# Substitutions in a nanobody designed against RelE/StbE

The target was the mRNA interferase RelE/StbE from Actinomycetes.

Target sequence: MSGWHLEITRDALKTLGKIDKPMRRRLQTAIDNLADNPRPNGVVALTSEPGYLRLRVGDYRVIYRVEDERLVVVVVDLGHRREIYDR

Starting nanobody, numbered sequentially along the chain: QVQLVESGGGLVQAGGSLRLSCAASGRTSVFPVMAWFRQAPGKEREFVAAVRSGGSTYYADSVKGRFTISRDNAKNTVFLQMNSLKPEDTAVYYCAADYVADLGTAEDDYGYWGQGTQVTVSS

Co-folded model of the target and the binder:
Amino acid sequence: MSGWHLEITRDALKTLGKIDKPMRRRLQTAIDNLADNPRPNGVVALTSEPGYLRLRVGDYRVIYRVEDERLVVVVVDLGHRREIYDR
Amino acid sequence: QVQLVESGGGLVQAGGSLRLSCAASGRTSVFPVMAWFRQAPGKEREFVAAVRSGGSTYYADSVKGRFTISRDNAKNTVFLQMNSLKPEDTAVYYCAADYVADLGTAEDDYGYWGQGTQVTVSS
Repeated sequence: MSGWHLEITRDALKTLGKIDKPMRRRLQTAIDNLADNPRPNGVVALTSEPGYLRLRVGDYRVIYRVEDERLVVVVVDLGHRREIYDR
Repeated sequence: QVQLVESGGGLVQAGGSLRLSCAASGRTSVFPVMAWFRQAPGKEREFVAAVRSGGSTYYADSVKGRFTISRDNAKNTVFLQMNSLKPEDTAVYYCAADYVADLGTAEDDYGYWGQGTQVTVSS
């Protein structure tokens, strides 16, 4: 059974490190699960950035893309919903 | 799903050597930090050594000069070369990894754990 490779950008890793441990662990689990199912229920496609998806984890959002031809999920950004929407 | 699987444990005489391996299987990229912890019977789990993907290392004082941590990023595998083993090194050795732990020494700095491998050093 093939799976997806997970890549996390340096910027996303830096942001993840600034989040307190309880929430960080929830985010890590949700991100890891994307390698098993890159399009889980409730994921929203970003209309303003074609090809990108948004995963909700509590008050946080994970921005990522799925490269189907490479079987890779690339997490490019994450943050509190207020920070993601304000940008 | 990420799994950390340790190997290389066993029984060895004091003064001997062992090399532990831990492979991170699954669909994740290279972990930025991997580490070894150990737990002797009746004691709390304690930090042994950590290594960054870039090669930087950090060791507990009790193992400096005797243990060497290294890694193979292509295989997402970490190793612990243990030389000059002593009976007090007897423990279950655990592999740990995290996306952001840096060279953290606390158990809760690491989010991914193996099930452990027994190392027994006889006098």

All structures and binding effects described here are computed estimates, and none has been tested by experiment.

## The CDR3 and CDR1 loops

With Tyr110Asp + Tyr112Trp, both in CDR3, the binder likely ranked below the starting design, which served as the baseline. The step replaced one aromatic ring with a carboxylate and enlarged another. Neither design could be placed on the target with confidence, so the decline could not be traced to a contact or to either substitution.

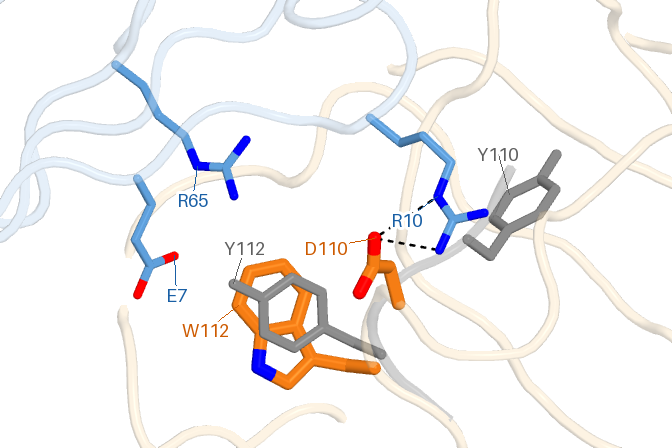
Tyr110Asp + Tyr112Trp near target Glu7, Arg10 and Arg65, with the old binder laid onto the new pose, old side chains in gray, new ones in orange and target residues in blue. Only one of the repeated predictions is pictured each time, with dashes for its possible hydrogen bonds; the discussion ignores those that don't recur across predictions.

Under Tyr99Ser, predicted binding was worse. This CDR3 substitution kept a hydroxyl group but removed the ring that carried it. The lost bulk may have mattered, although there was no reliable pose in which to check.

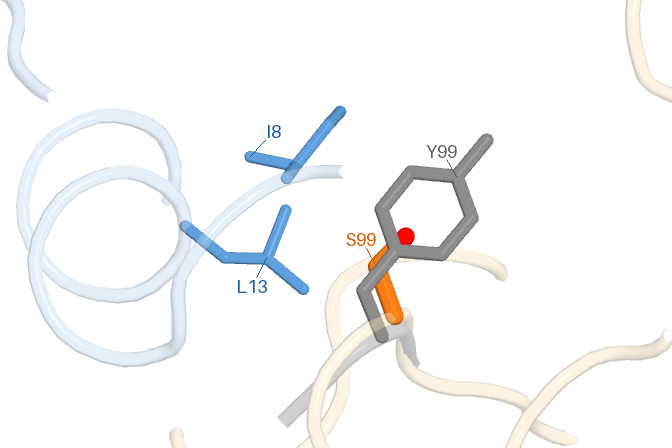
Tyr99Ser near target Ile8 and Leu13, with the old binder laid onto the new pose.

Arg27Lys + Asp109Gln left predicted binding about as it was. The first substitution conserved a positive charge in CDR1, while the second removed a negative charge from CDR3. The binding mode remained uncertain, and the pair was not kept.

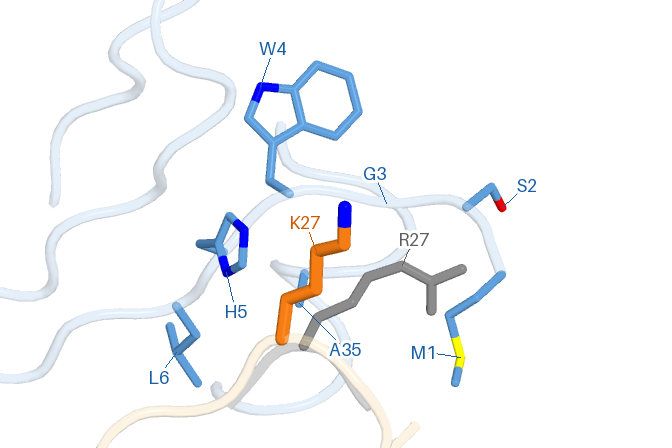
Arg27Lys beside target Met1 through Leu6 and Ala35.

Following Arg27Tyr, modeled binding was essentially unaltered. An aromatic ring thus served about as well as a long cationic side chain at this CDR1 position. Since neither design had a well-defined pose, this said little about what the position would need in a settled interface. Arg27 stayed.

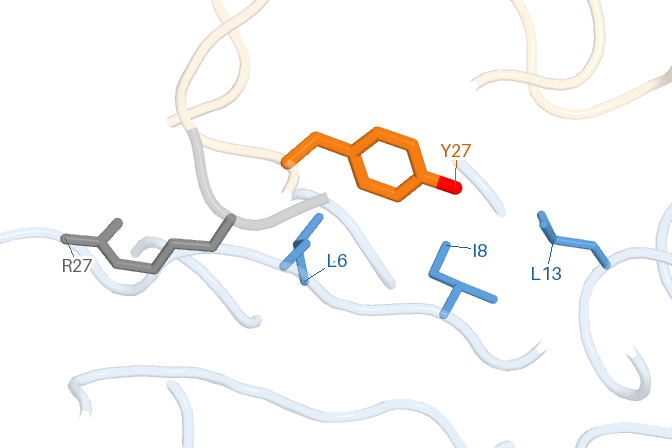
Arg27Tyr near target Leu6, Ile8 and Leu13, with the old binder laid onto the new pose.

Per the model, Val100Arg + Asp108Leu probably lowered affinity for the target. In CDR3, a small hydrophobic residue became large and charged, and an acidic one became hydrophobic. No dependable contacts were available to separate their effects, and both were discarded.

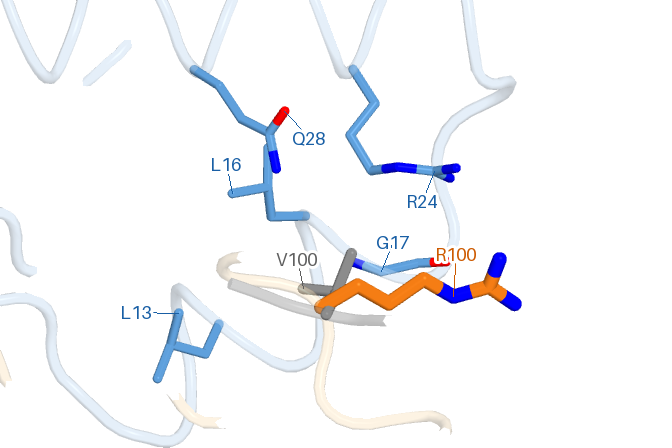
Val100Arg among target Leu13, Leu16, Gly17, Arg24 and Gln28.

Predicted binding deteriorated after Asp98Trp. A short carboxylate near the beginning of CDR3 gave way to a bulky indole, changing size and charge at once. The poses were too uncertain to offer an explanation, and the starting design remained the baseline.

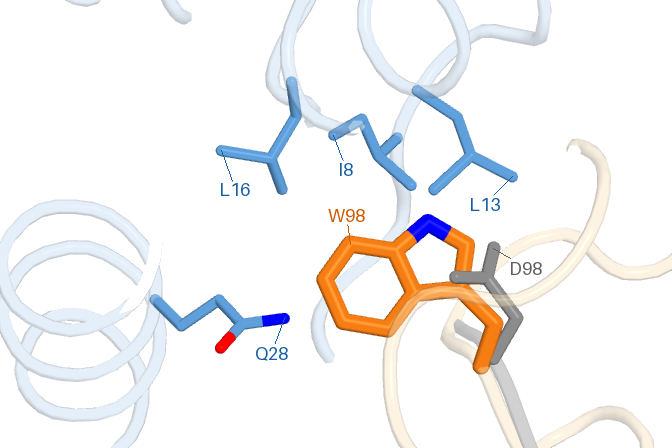
Asp98Trp near target Ile8, Leu13, Leu16 and Gln28, with the old binder laid onto the new pose.

With Tyr99Arg, the binder likely ranked alongside the baseline, again without a trustworthy pose. Arginine was tolerated where serine had not been, which suggested that a large side chain mattered more than aromaticity at this stage. Both tyrosine and arginine offer an extended surface ending in a polar group. Tyr99 was retained.

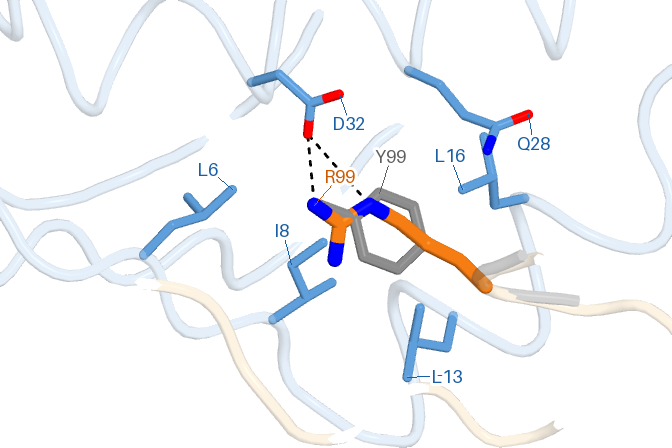
Tyr99Arg among target Leu6, Ile8, Leu13, Leu16, Gln28 and Asp32.

## CDR3 and the target's helical surface

Under Asp102Arg, binding was predicted to be better, and the variant became the baseline. The model now gave an interpretable pose, in which binder Arg102 lay close to target Arg24. Neighboring positive charges ordinarily repel, so this contact did not explain the gain. The charge reversal may instead have favored a different conformation or placement of CDR3.

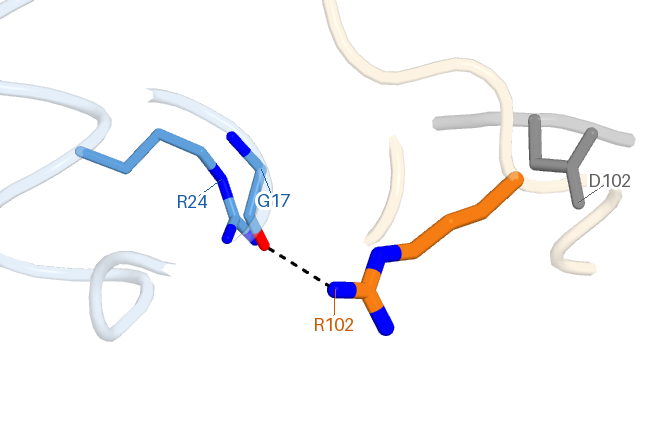
Asp102Arg beside target Gly17 and Arg24.

Gly111Ser + Tyr112Leu greatly weakened predicted binding. In the baseline, binder Gly111 only grazed target Arg25, whereas binder Tyr112 lay against target Gln28 and Asp32 and formed a hydrogen bond with Asp32. The variant no longer had a well-defined pose. Tyr112 had more contacts to lose, but this step alone could not apportion the effect between the two CDR3 substitutions.

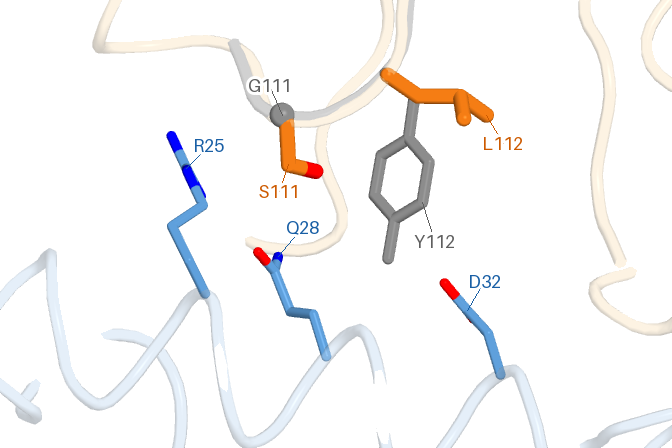
Gly111Ser + Tyr112Leu near target Arg25, Gln28 and Asp32, with the variant laid onto the earlier design's pose.

Following Tyr112Leu alone, predicted binding was sharply reduced, and the pose again became uncertain. This substitution was therefore sufficient for a large loss without any change at Gly111. Leucine is hydrophobic, but it has neither the flat ring that rested on target Gln28 and Asp32 nor a hydroxyl to donate to a carboxylate. This polar stretch of helix appeared to favor a residue that could both pack and form hydrogen bonds, and Tyr112 stayed.

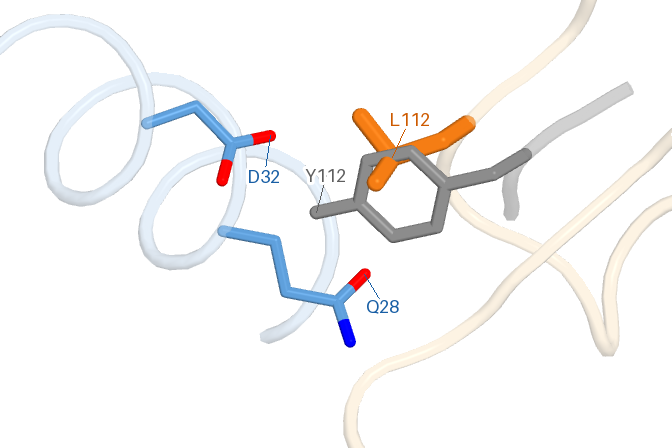
Tyr112Leu beside target Gln28 and Asp32.

## The strand-facing part of CDR1, and CDR2

Per the model, Ser29Ile probably boosted affinity by a wide margin. Binder Ser29, in CDR1, had met the target through a hydrogen bond between its backbone and that of Leu6. Ile29 instead packed against target strand residues Leu6, Glu7 and Ile8 and against helical Leu13. Covering this largely hydrophobic patch with a branched aliphatic side chain plausibly accounted for the gain, which came despite the loss of a backbone hydrogen bond between binder Asp108 and target Lys21. The variant became the baseline.

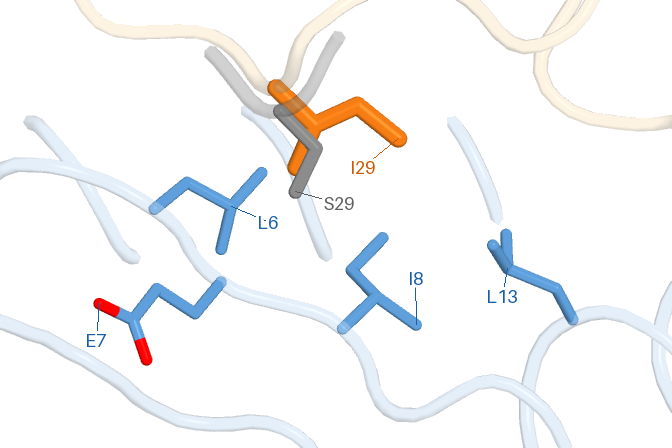
Ser29Ile against target Leu6, Glu7, Ile8 and Leu13.

Predicted binding remained comparable after Gly54Ser. Neither the glycine nor the serine at this CDR2 position made a persistent contact with the target, consistent with the small added side chain having little effect. The baseline was unchanged.

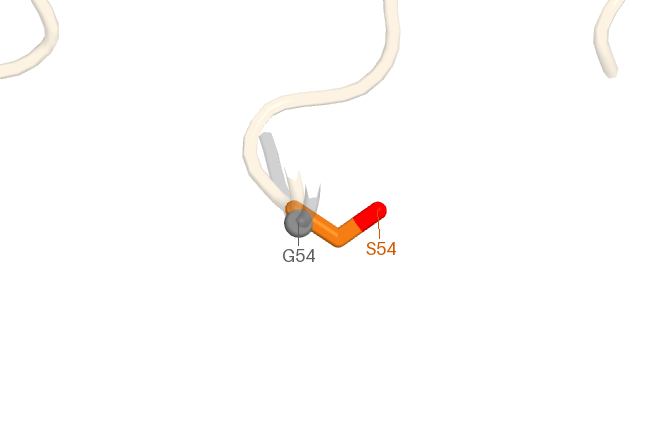
Gly54Ser, with no target residue close enough to be drawn.

## Charged contacts in CDR3 and CDR1

With Asp98Tyr, the binder likely ranked far below the baseline. Binder Asp98 had formed a salt bridge with target Arg25 and a hydrogen bond with target Gln28, and the variant could not be positioned reliably. Tyrosine can form hydrogen bonds, but it is neutral and much larger. Together with the earlier tryptophan result, this pointed to a need for the negative charge, a compact side chain, or both.

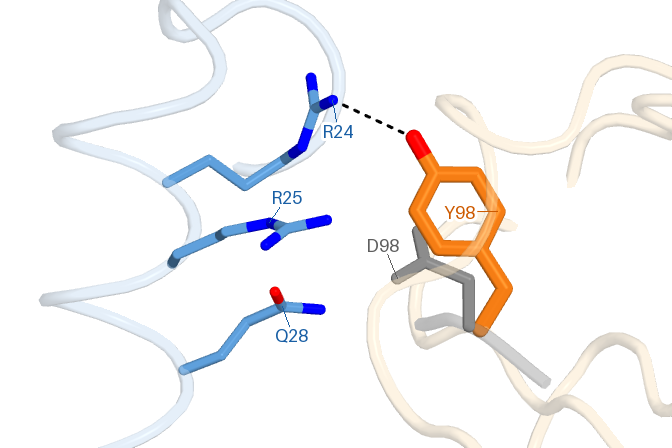
Asp98Tyr beside target Arg24, Arg25 and Gln28.

Under Arg27Met + Arg102Trp, predicted binding was much worse, and no clear pose emerged. Binder Arg27 had lain along target Gly3, Trp4 and His5, while binder Arg102 had been near target Arg24. Removing that like-charge pairing might have seemed helpful, but any benefit was not apparent. Because both arginines changed together, neither substitution could be singled out, and both arginines were kept.

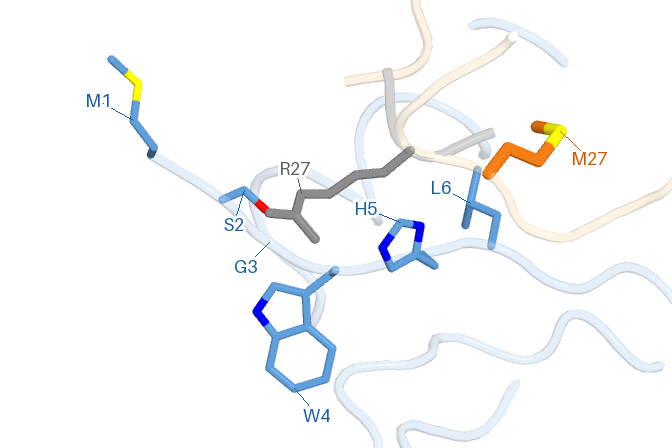
Arg27Met beside target Met1 through Leu6.

Asp108Trp weakened modeled binding substantially. Binder Asp108 had packed against target Lys21, formed a salt bridge with it and made a backbone hydrogen bond to target Arg25. Trp108 still packed on Lys21 and made backbone hydrogen bonds to both residues, but it could not supply the salt bridge.

Other contacts disappeared as well: the salt bridge from binder Asp109 to target Lys21, the hydrogen bond from binder Asp98 to target Gln28, and the packing of binder Ile29 on target Leu13. The indole thus seemed to cost charge complementarity while also disturbing the wider fit. Asp108 stayed.

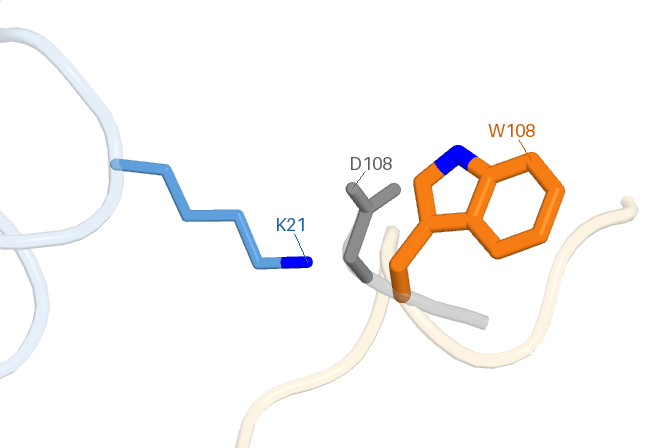
Asp108Trp beside target Lys21.

Following Asp98Ser, predicted binding was greatly reduced, and the pose became uncertain. Serine is small and polar, so excess bulk was an unlikely cause, but it could not replace the salt bridge to target Arg25 and might not reach target Gln28. Tryptophan, tyrosine and serine had all fared worse than aspartate, and the simplest inference was that this position needed its carboxylate.

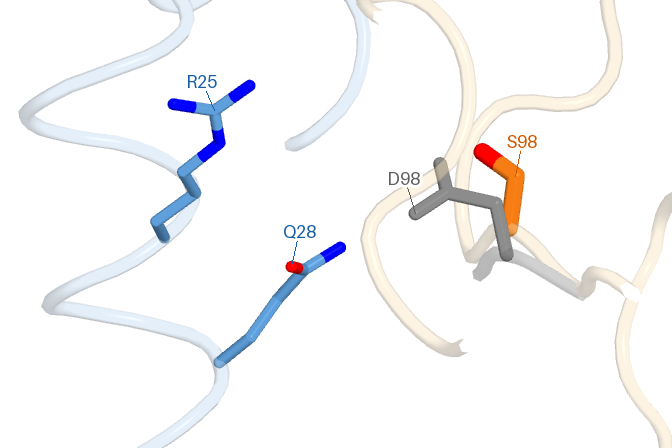
Asp98Ser beside target Arg25 and Gln28.

## Side-chain character in CDR1 and CDR2

Per the model, Ile29Met probably lowered affinity. Binder Met29 still packed against target Ile8 and Leu13 and made a backbone-to-backbone hydrogen bond with Leu6, but it lacked isoleucine's packing on Leu6 and Glu7. Hydrophobicity alone was apparently insufficient. A flexible, unbranched chain may have covered the strand less well than the compact, beta-branched isoleucine, which was retained.

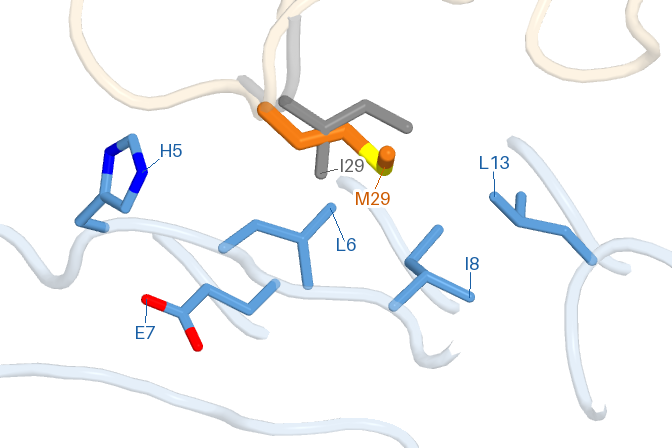
Ile29Met among target His5, Leu6, Glu7, Ile8 and Leu13.

Predicted binding improved after Arg52Leu + Gly54Ser, and this variant became the baseline. Neither CDR2 position touched the target consistently before or after the change, so direct contacts did not explain the result. Gly54Ser alone had been neutral, which implicated Arg52Leu, either by itself or in combination with the serine. An indirect effect on loop conformation or overall charge was possible.

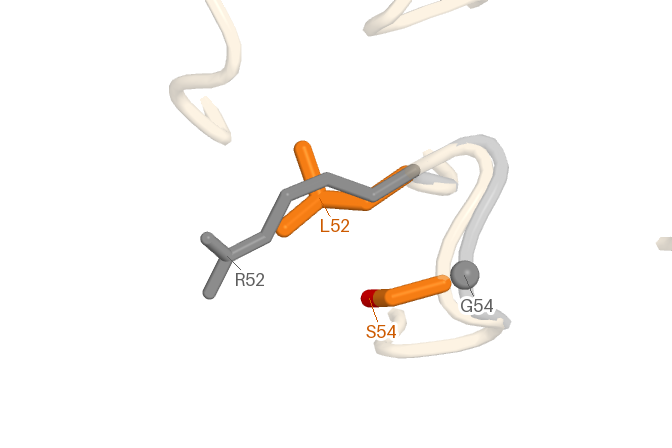
Arg52Leu + Gly54Ser, with no target residue close enough to be drawn.

With Ile29Ala, the binder likely ranked below the baseline. Binder Ala29 still touched target Leu6, Glu7 and Ile8 but no longer reached Leu13. Binder Arg27 lost its packing on target His5 and its backbone hydrogen bond with Leu6, and binder Asp109 lost its salt bridge to target Lys21.

New contacts did not compensate: binder Val2 and Tyr99 packed on target Asp32, and binder Asp108 regained a backbone hydrogen bond to target Lys21. Taken with the serine and methionine results, this suggested that position 29 worked best when its side chain packed against both the strand and Leu13. Ile29 was kept.

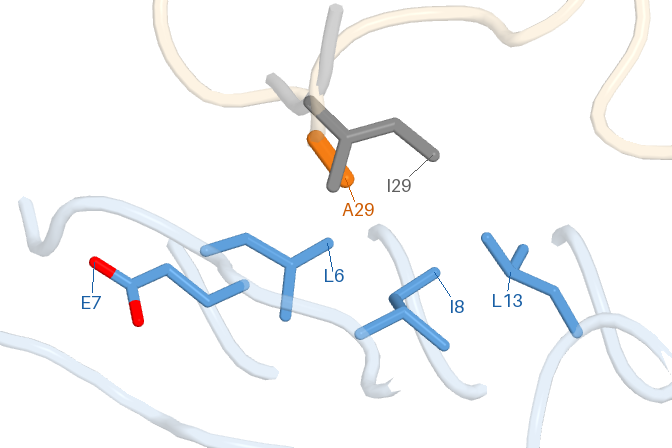
Ile29Ala beside target Leu6, Glu7, Ile8 and Leu13.

## The complex as a whole

The best design carried Ser29Ile + Arg52Leu + Gly54Ser + Asp102Arg. It was predicted to bind far better than the starting nanobody, and its interface was modeled with confidence.

Final sequence: QVQLVESGGGLVQAGGSLRLSCAASGRTIVFPVMAWFRQAPGKEREFVAAVLSSGSTYYADSVKGRFTISRDNAKNTVFLQMNSLKPEDTAVYYCAADYVARLGTAEDDYGYWGQGTQVTVSS

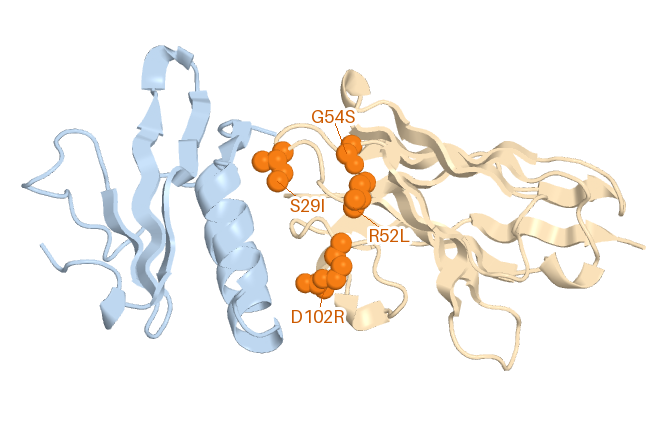
The whole final complex, with the target in pale blue, the binder in pale orange and the side chains that differ from the start as orange spheres.

The predictions favored a binder that covered the target's hydrophobic patch and complemented the charged helix beside it. In CDR1, position 29 was best served by a branched hydrophobic residue, isoleucine, packed on target Leu6, Glu7, Ile8 and Leu13. Binder Arg27 lay along target Gly3 through His5 and formed hydrogen bonds to the backbones of Gly3 and Leu6, though a need for arginine itself was not established. From CDR3, Tyr99 packed on target Ile8, Leu13, Leu16 and Gln28 and formed a hydrogen bond to Asp32, in keeping with a preference for a large side chain. Binder Val100 rested against target Gly17 and Arg24.

On the polar surface, the predictions favored carboxylates at binder position 98, facing target Arg25 and Gln28, and at position 108, facing Lys21, which also paired with binder Asp109. They favored tyrosine at position 112 for its packing and hydrogen bonds with target Gln28 and Asp32. Framework Gln1 added a hydrogen bond to target Asp36. Arg102 and the Leu52 and Ser54 pair were also favored, for reasons the contacts did not reveal.

The changes to avoid, according to the model, were neutral replacements for Asp98, a bulky aromatic in place of Asp108, an aliphatic residue in place of Tyr112, and a small or unbranched side chain at position 29.